A lone tyrosine sits among arginines and lysines at this site on the target, the transcriptional regulator CymR. The binder is a nanobody, numbered sequentially along its chain, as is the target.

Target sequence: MRITQETDYAFRIVSYLAKNEGKVVGASQIAENEGVTKRFTLRILRKLNLAGITDAKRGSKGGYYLKKPKEDITLYDVIVAVDGPIVINRCLQGDDFCTKNKVSEVKNCKFHITLATVQSNIIKMFKNQTIDNFI

Starting nanobody: QVQLQESGGGLVQPGGSLRLSCAASGSISDILLVGWYRQTPGNQRELVATIDIDDKINYADSLKGRFTISRENAENTVYLQMNSLKPEDTAIYYCKYEIHSDSDRLYDYWGQGTQVTVSS

The two are predicted to dock like this:
């Protein structure tokens, strides 16, 4: 599993807004400074808005801003907003995704247990990193 | 500036169908969200359906399956197909556009409202 281009750009957008915390920023300004097209920036801002990370102010003095303090936004929050929850293997999507084991037997599969632990640690590592550490 | 032209409302019998349309014209750089809301007397406007910049559609839970939102990008027109209409669907229906103007500012525009009446 690798971070998508969209998630990479989302990290840039959120970091830029964090550098400008307390101000509203236009979509064209974000796009120019972060090397992302305006349309792609608007699409990412929409996903961030739905996740409660960003918001927008209307009107001639309007723009985009962080809805949460930069100290409260984790890298995992951004990943989930853009790409959804991290899942490193199909058997971790639900008990019925294993092609070998019945649902009641998945909890005893050593590969399943190990992969669940690895996934949990990856998620924890991203949850431990907040946006304010990257500005 | 942006102007909205709504049409398609009117009186219909229970179980009938109506199709609302709303065309946007003027200085539009990007459409972020477009949709329909409705309002009954004494109540706030409530969501009916929206389409966002990713073409993701959202419906009010109570209306799912009976109403279909669509749009025609070439004409900046949004439609609401309303089927199996009930007397409780009687309301003023408003289209809404959230847009970036040519000056890169975000604005909301509302239509004038279109009456839909479902006779009991």
């Amino acid at each position: 599993m690798r971070i998508t281009q969209e998630t990479d750009y989302a990290f840039r957008i959120v970091s830029y807004l964090a550098k400008n915390e307390g101000k509203v920023v236009g979509a064209s300004q974000i796009a120019e400074n972060e090397g992302v097209t305006k349309r792609f920036t608007l699409r990412i801002l929409r996903k961030l808005n739905l996740a409660g990370i960003t918001d927008a102010k209307r009107g001639s003095k309007g723009g985009y801003y962080l809805k949460k303090p930069k100290e409260d936004i984790t890298l995992y929050d951004v990943i989930v907003a853009v790409d959804g929850p991290i899942v490193i293997n199909r058997c971790l999507q639900g008990d019925d995704f294993c092609t070998k084991n019945k649902v009641s037997e998945v909890k005893n599969c050593k590969f399943h247990i190990t992969l669940a632990t690895v996934q949990s640690n990856i998620i924890k590592m991203f949850k431990n990193q907040t946006i304010d550490n990257f500005i | 500036q942006v102007q909205l032209q709504e049409s398609g409302g009117g009186l219909v019998q229970p179980g009938g169908s109506l199709r609302l349309s709303c065309a946007a014209s003027g200085s539009i750089s990007d459409i972020l969200l477009v949709g329909w809301y409705r309002q009954t007397p004494g109540n706030q406007r409530e969501l009916v359906a929206t389409i966002d910049i990713d073409d993701k559609i959202n419906y009010a839970d109570s209306l799912k399956g009976r109403f279909t939102i669509s749009r025609e990008n070439a004409e900046n027109t949004v439609y609401l197909q309303m089927n199996s209409l009930k007397p409780e669907d009687t309301a003023i229906y408003y289209c809404k556009y959230e847009i970036h103007s040519d000056s890169d500012r975000l604005y909301d525009y509302w239509g004038q409202g279109t009456q839909v009446t479902v006779s009991s």

All structures and binding outcomes here are computed, not measured. Each mutant is made from the best design so far, called the reference, and compared with it. Edits always belong to the binder.

## Positions 30 and 107

Problem: Is this binder improved by D30Q/Y107T?

Solution: It appears not; predicted binding worsens. In CDR1, Q30 trades salt bridges with target K38 and R39 for a hydrogen bond to R39. In CDR3, T107 loses the tyrosine's contact with target G59. Either loss could be responsible.

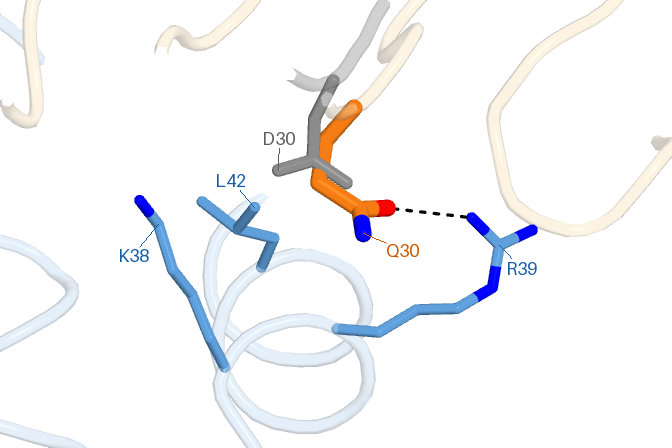
D30Q beside target K38, R39 and L42, with the old side chain gray, the new one orange and target residues blue. In every panel, a dashed line is a polar contact in that particular model; a bond that most other predictions lack is treated as absent in the text.

## Position 52

Problem: Does D52W do anything to binding at all?

Solution: Yes, it is predicted to weaken it. In CDR2, tryptophan still lies against target R46 but cannot keep aspartate's salt bridge, and binder D54 loses its own with target R43. Packing seems a poor substitute for charge pairing here.

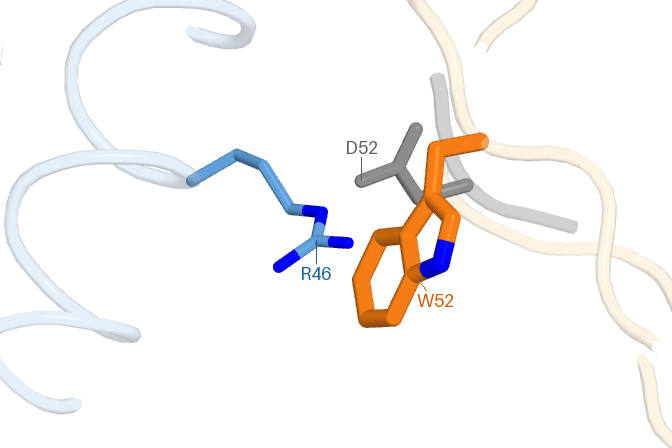
D52W beside target R46.

## Position 56

Problem: Is binding preserved in the K56R mutant?

Solution: Yes, essentially, as modelled. The CDR2 lysine has no steady contact, and arginine brings like charge near target R46 and K47 without apparent cost. The reference stays.

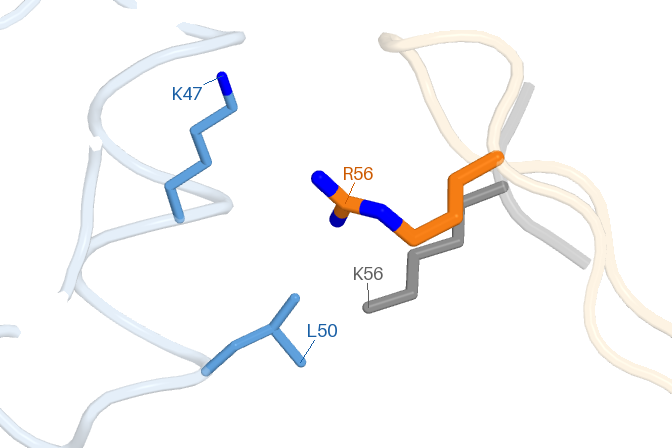
K56R with target K47 and L50.

## Positions 104 and 106

Problem: Which way does D104Q/L106E shift affinity?

Solution: Sharply downward, by prediction, with no reliable complex. In the reference's CDR3, D104 hydrogen-bonds to target S28 and pairs with K38, while L106 rests on target R58 and bonds backbone to backbone with G59. Disturbing both probably unseats the loop.

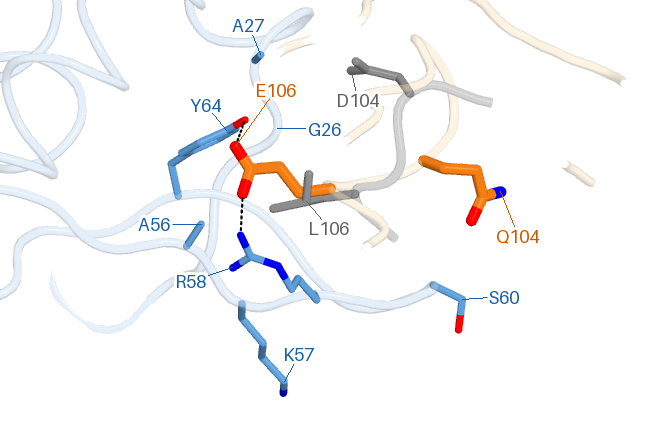
D104Q/L106E with target residues including A27, R58 and Y64.

## Position 104

Problem: Does D104N match the reference?

Solution: No, its predicted binding falls short. Asparagine still hydrogen-bonds to target S28 and K38, but the salt bridge and the bond to the S28 backbone vanish. Since the shape scarcely changes, the charge probably matters.

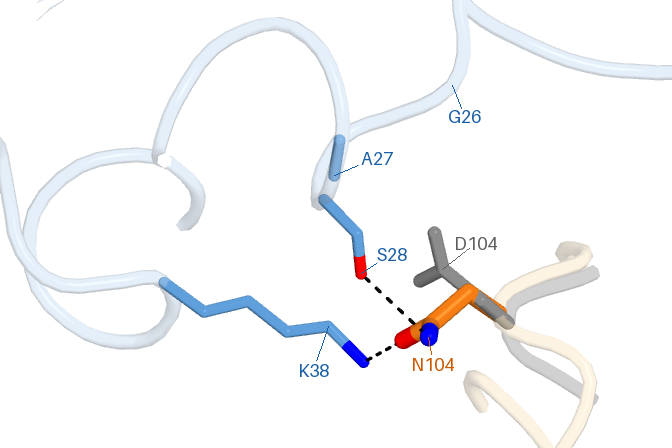
D104N with target G26, A27, S28 and K38.

## Positions 107 and 108

Problem: How would binding shift with Y107S/D108T?

Solution: It is expected to weaken. S107 loses touch with target G59, and T108 offers target R58 a hydrogen bond in place of a salt bridge. Binder R105 also loses its bond to the target S60 backbone. The two edits' effects cannot be separated.

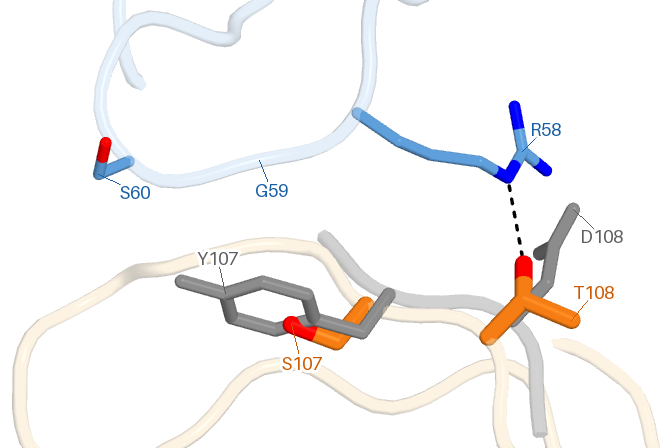
Y107S/D108T with target R58, G59 and S60.

## Positions 52 and 106

Problem: Does D52W/L106S improve the binder?

Solution: It appears not; predicted binding is far worse, and the model cannot place the binder confidently. D52W alone costs less, suggesting that serine adds damage by removing leucine's packing against target R58.

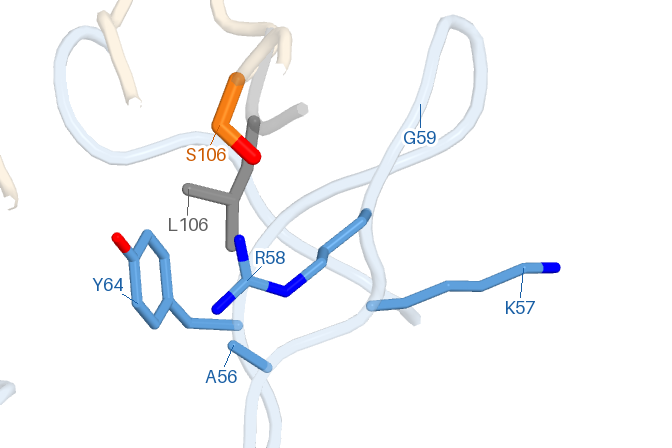
L106S with target residues including A56, R58 and G59.

## Positions 106 and 107

Problem: Does L106Y/Y107N affect binding?

Solution: Not really; the prediction is neutral. Y106 keeps the backbone bond to target G59, packs against A56 and R58, and hydrogen-bonds to R58. N107 only grazes the target, and binder R105 and D108 lose some contact. Gains may offset losses, and the reference stays.

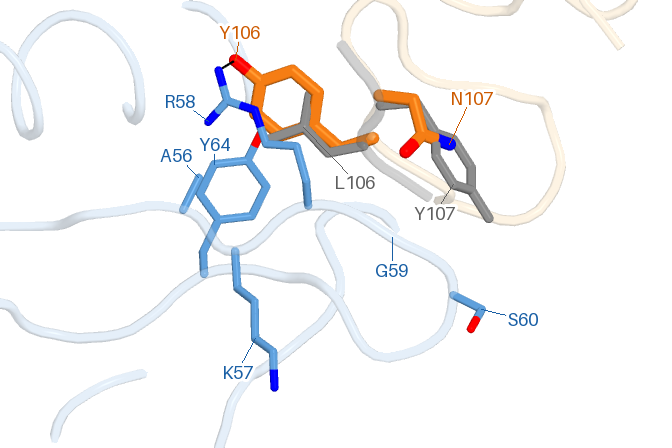
L106Y/Y107N with target residues including A56, R58 and G59.

## Positions 54 and 105

Problem: Does binding survive D54L/R105S?

Solution: It survives and improves in the prediction, making this the new reference. L54 gives up a salt bridge with target R43 but lies against R43, R46 and K47, whose long carbon stems can suit a hydrophobic partner. Binder I53 gains a backbone hydrogen bond to R43. S105 still touches target S60, without arginine's hydrogen bonds. Better packing or one less positive charge could explain the gain.

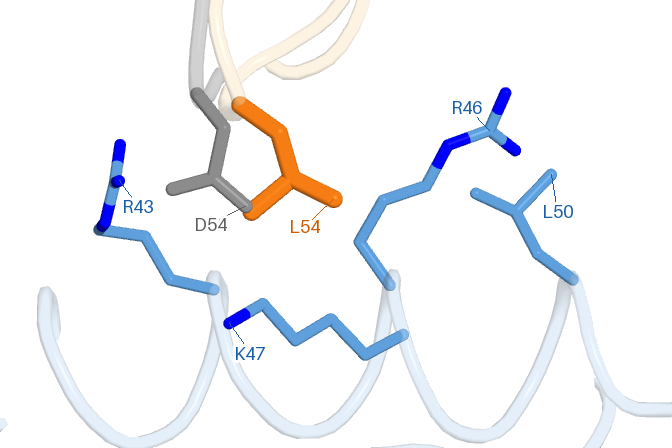
D54L with target R43, R46, K47 and L50.

## Position 105

Problem: In which direction does S105F move affinity?

Solution: Upward, by prediction, and F105 is carried forward. The ring covers target G59 as well as S60, although binder Y107 stops packing on S60. Glycine leaves the backbone exposed, which plausibly suits a flat aromatic face.

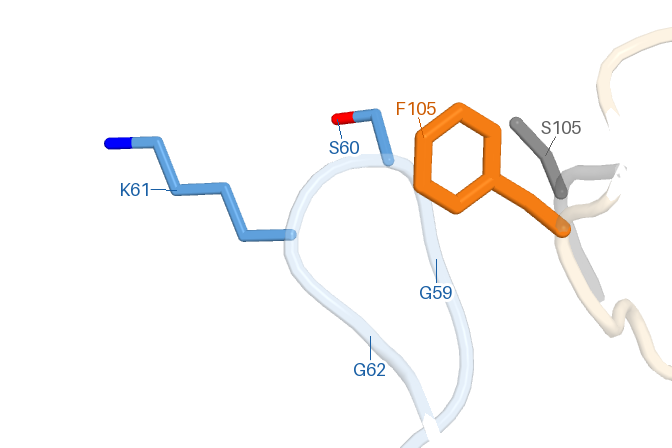
S105F with target G59, S60, K61 and G62.

## Position 29

Problem: Is S29D at least as good as the reference?

Solution: Yes, its predicted binding matches, but it is not adopted. Serine merely brushes target K38, and aspartate forms a salt bridge there. However, binder D30 switches from K38 to target R39, so the pairings may be largely redistributed.

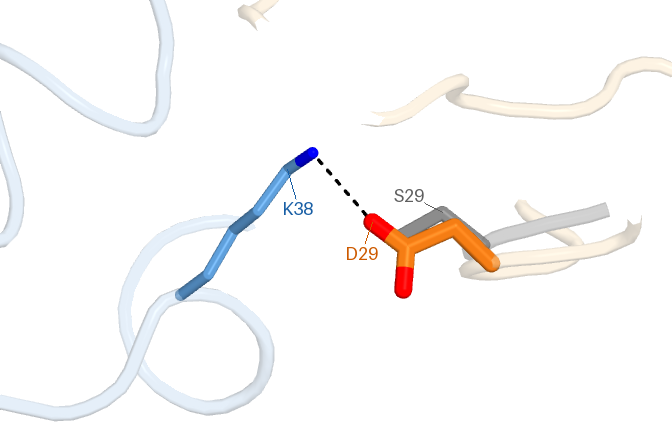
S29D beside target K38.

## Position 52 again

Problem: What would D52E do to binding?

Solution: It would probably weaken it greatly; no dependable pose emerges. Glutamate keeps the charge but adds a carbon, so the pairing with target R46 seems to depend on aspartate's shorter reach.

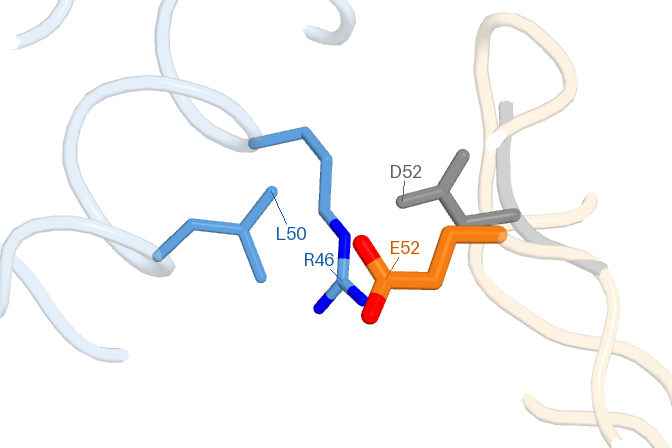
D52E overlaid on the reference pose, with target R46 and L50.

## Positions 52 and 107

Problem: Is the binder better with D52L/Y107T?

Solution: It appears not; predicted binding falls steeply, leaving the pose uncertain. Leucine cannot form the salt bridge to target R46, and threonine removes the ring lying on target G59. Both positions have featured in weaker mutants, so neither takes sole blame.

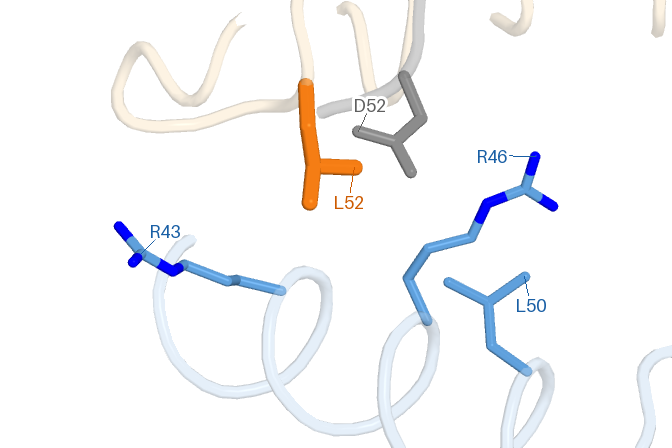
D52L with target R43, R46 and L50.

## Positions 53 and 106

Problem: Does I53E/L106Y change binding?

Solution: Yes, it is predicted to weaken it greatly, with no trustworthy complex. In the reference, I53 nestles among target R39, L42, R43 and R46. Y106 is tolerated in an earlier pair, so suspicion falls on burying glutamate against L42, despite the surrounding arginines.

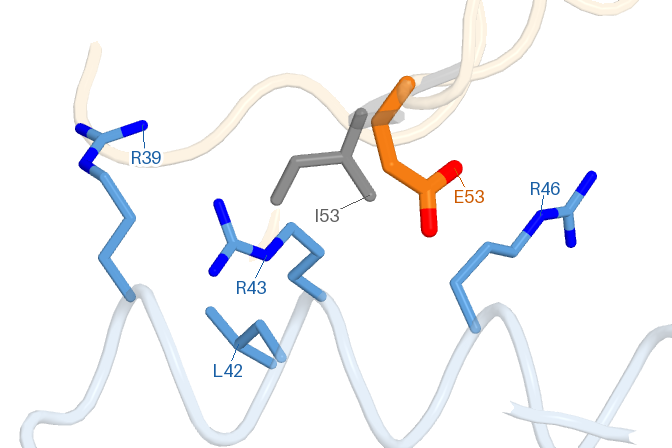
I53E with target R39, L42, R43 and R46.

## Positions 54 and 56

Problem: Is binding preserved with L54D/K56R?

Solution: No, predicted binding is reduced. D54 forms salt bridges with target R43 and K47, but leucine's packing goes, as does binder I53's backbone bond to R43. R56 touches target L50 and brings like charge near R46. K56R alone is neutral in the starting design, which suggests that leucine's loss matters more.

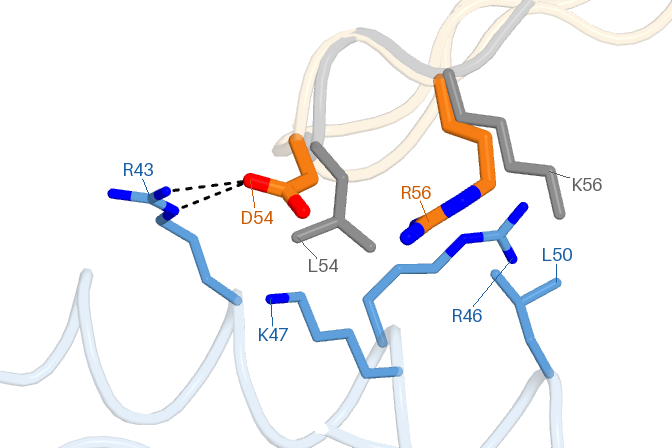
L54D/K56R with target R43, R46, K47 and L50.

## Positions 32 and 99

Problem: Which way does L32M/I99Y move affinity?

Solution: Upward, as computed, and both edits enter the reference. In CDR1, methionine packs against target L42 just as leucine does, while position 99 in CDR3 has no steady target contact with either side chain. Binder D30 and Y107 even lose polar interactions. The contacts do not explain this gain.

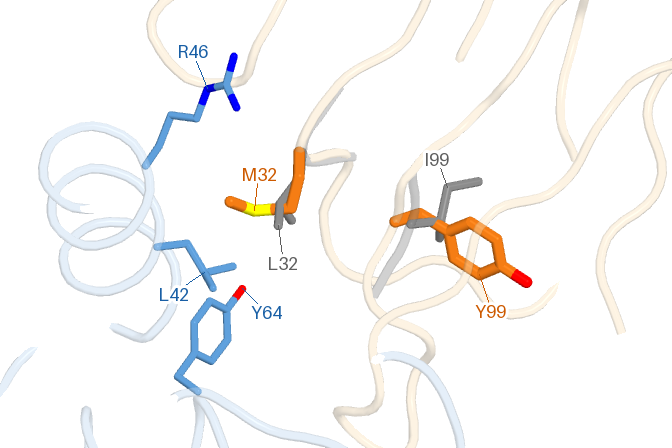
L32M/I99Y with target L42, R46 and Y64.

## Positions 54 and 105 again

Problem: Does L54H/F105L hold up against the reference?

Solution: No, predicted binding falls far short, without a credible pose. Polar histidine replaces the leucine lying against target R43, R46 and K47, while leucine replaces the flat ring over target G59 and S60. Either could spoil the fit.

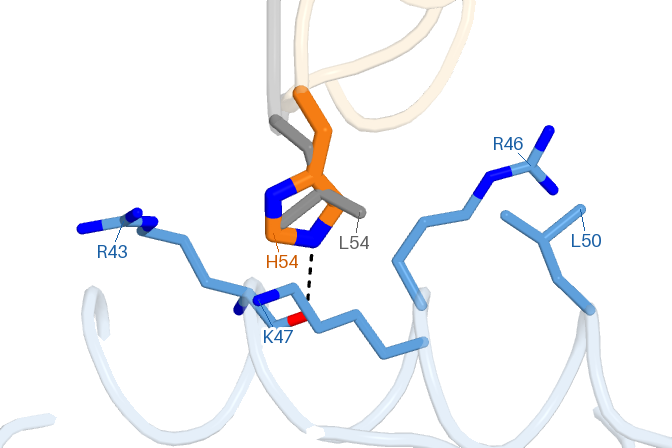
L54H with target R43, R46, K47 and L50.

## Positions 54 and 104

Problem: How would binding respond to L54F/D104R?

Solution: It is expected to weaken greatly, and the model finds no convincing complex. Arginine reverses the charge that pairs with target K38, a likely cause given D104N. The bulkier F54 may contribute too.

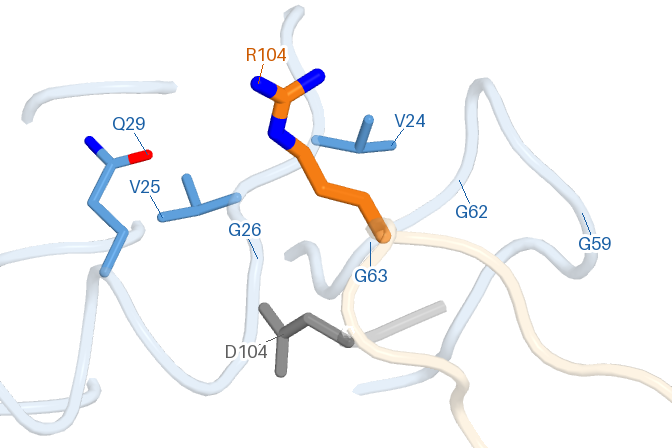
D104R overlaid on the reference pose, with target residues including G26, G59 and G62.

## What the target wants

The best design carries L32M/D54L/I99Y/R105F and is predicted to bind far better than the start.

Final nanobody: QVQLQESGGGLVQPGGSLRLSCAASGSISDIMLVGWYRQTPGNQRELVATIDILDKINYADSLKGRFTISRENAENTVYLQMNSLKPEDTAIYYCKYEYHSDSDFLYDYWGQGTQVTVSS

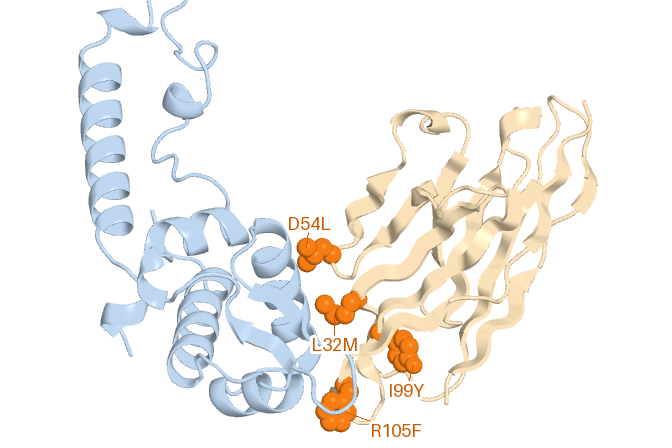
The final complex, with the target pale blue, the binder pale orange and side chains that differ from the start as orange spheres.

The predictions favor precisely placed acids against this positive surface. The clearest are binder D52, facing target R46, and D104, facing target S28 and K38. Binder D30 pairs with target R39, and D108 and E98 with target R58, though none of these three is tested alone.

Between the charges, the predictions favor packing: binder I53 and L54 against the target's helix, and an aromatic ring at 105 over target G59 and S60. Leucine or tyrosine at binder 106 covers target R58, and Y107 rests on G59. Binder M32 and the untested H100 meet target L42, with H100 also hydrogen-bonding to the lone tyrosine, Y64. M32 and Y99 are favored only as a pair.

The modelled results argue against enlarging D52, neutralizing D104 and, less directly, making 53, 54 or 106 small or charged. Nor should every basic target residue be answered with an acid: an extra one at binder 29 brings no predicted gain, and at 54 the designs with leucine fare better.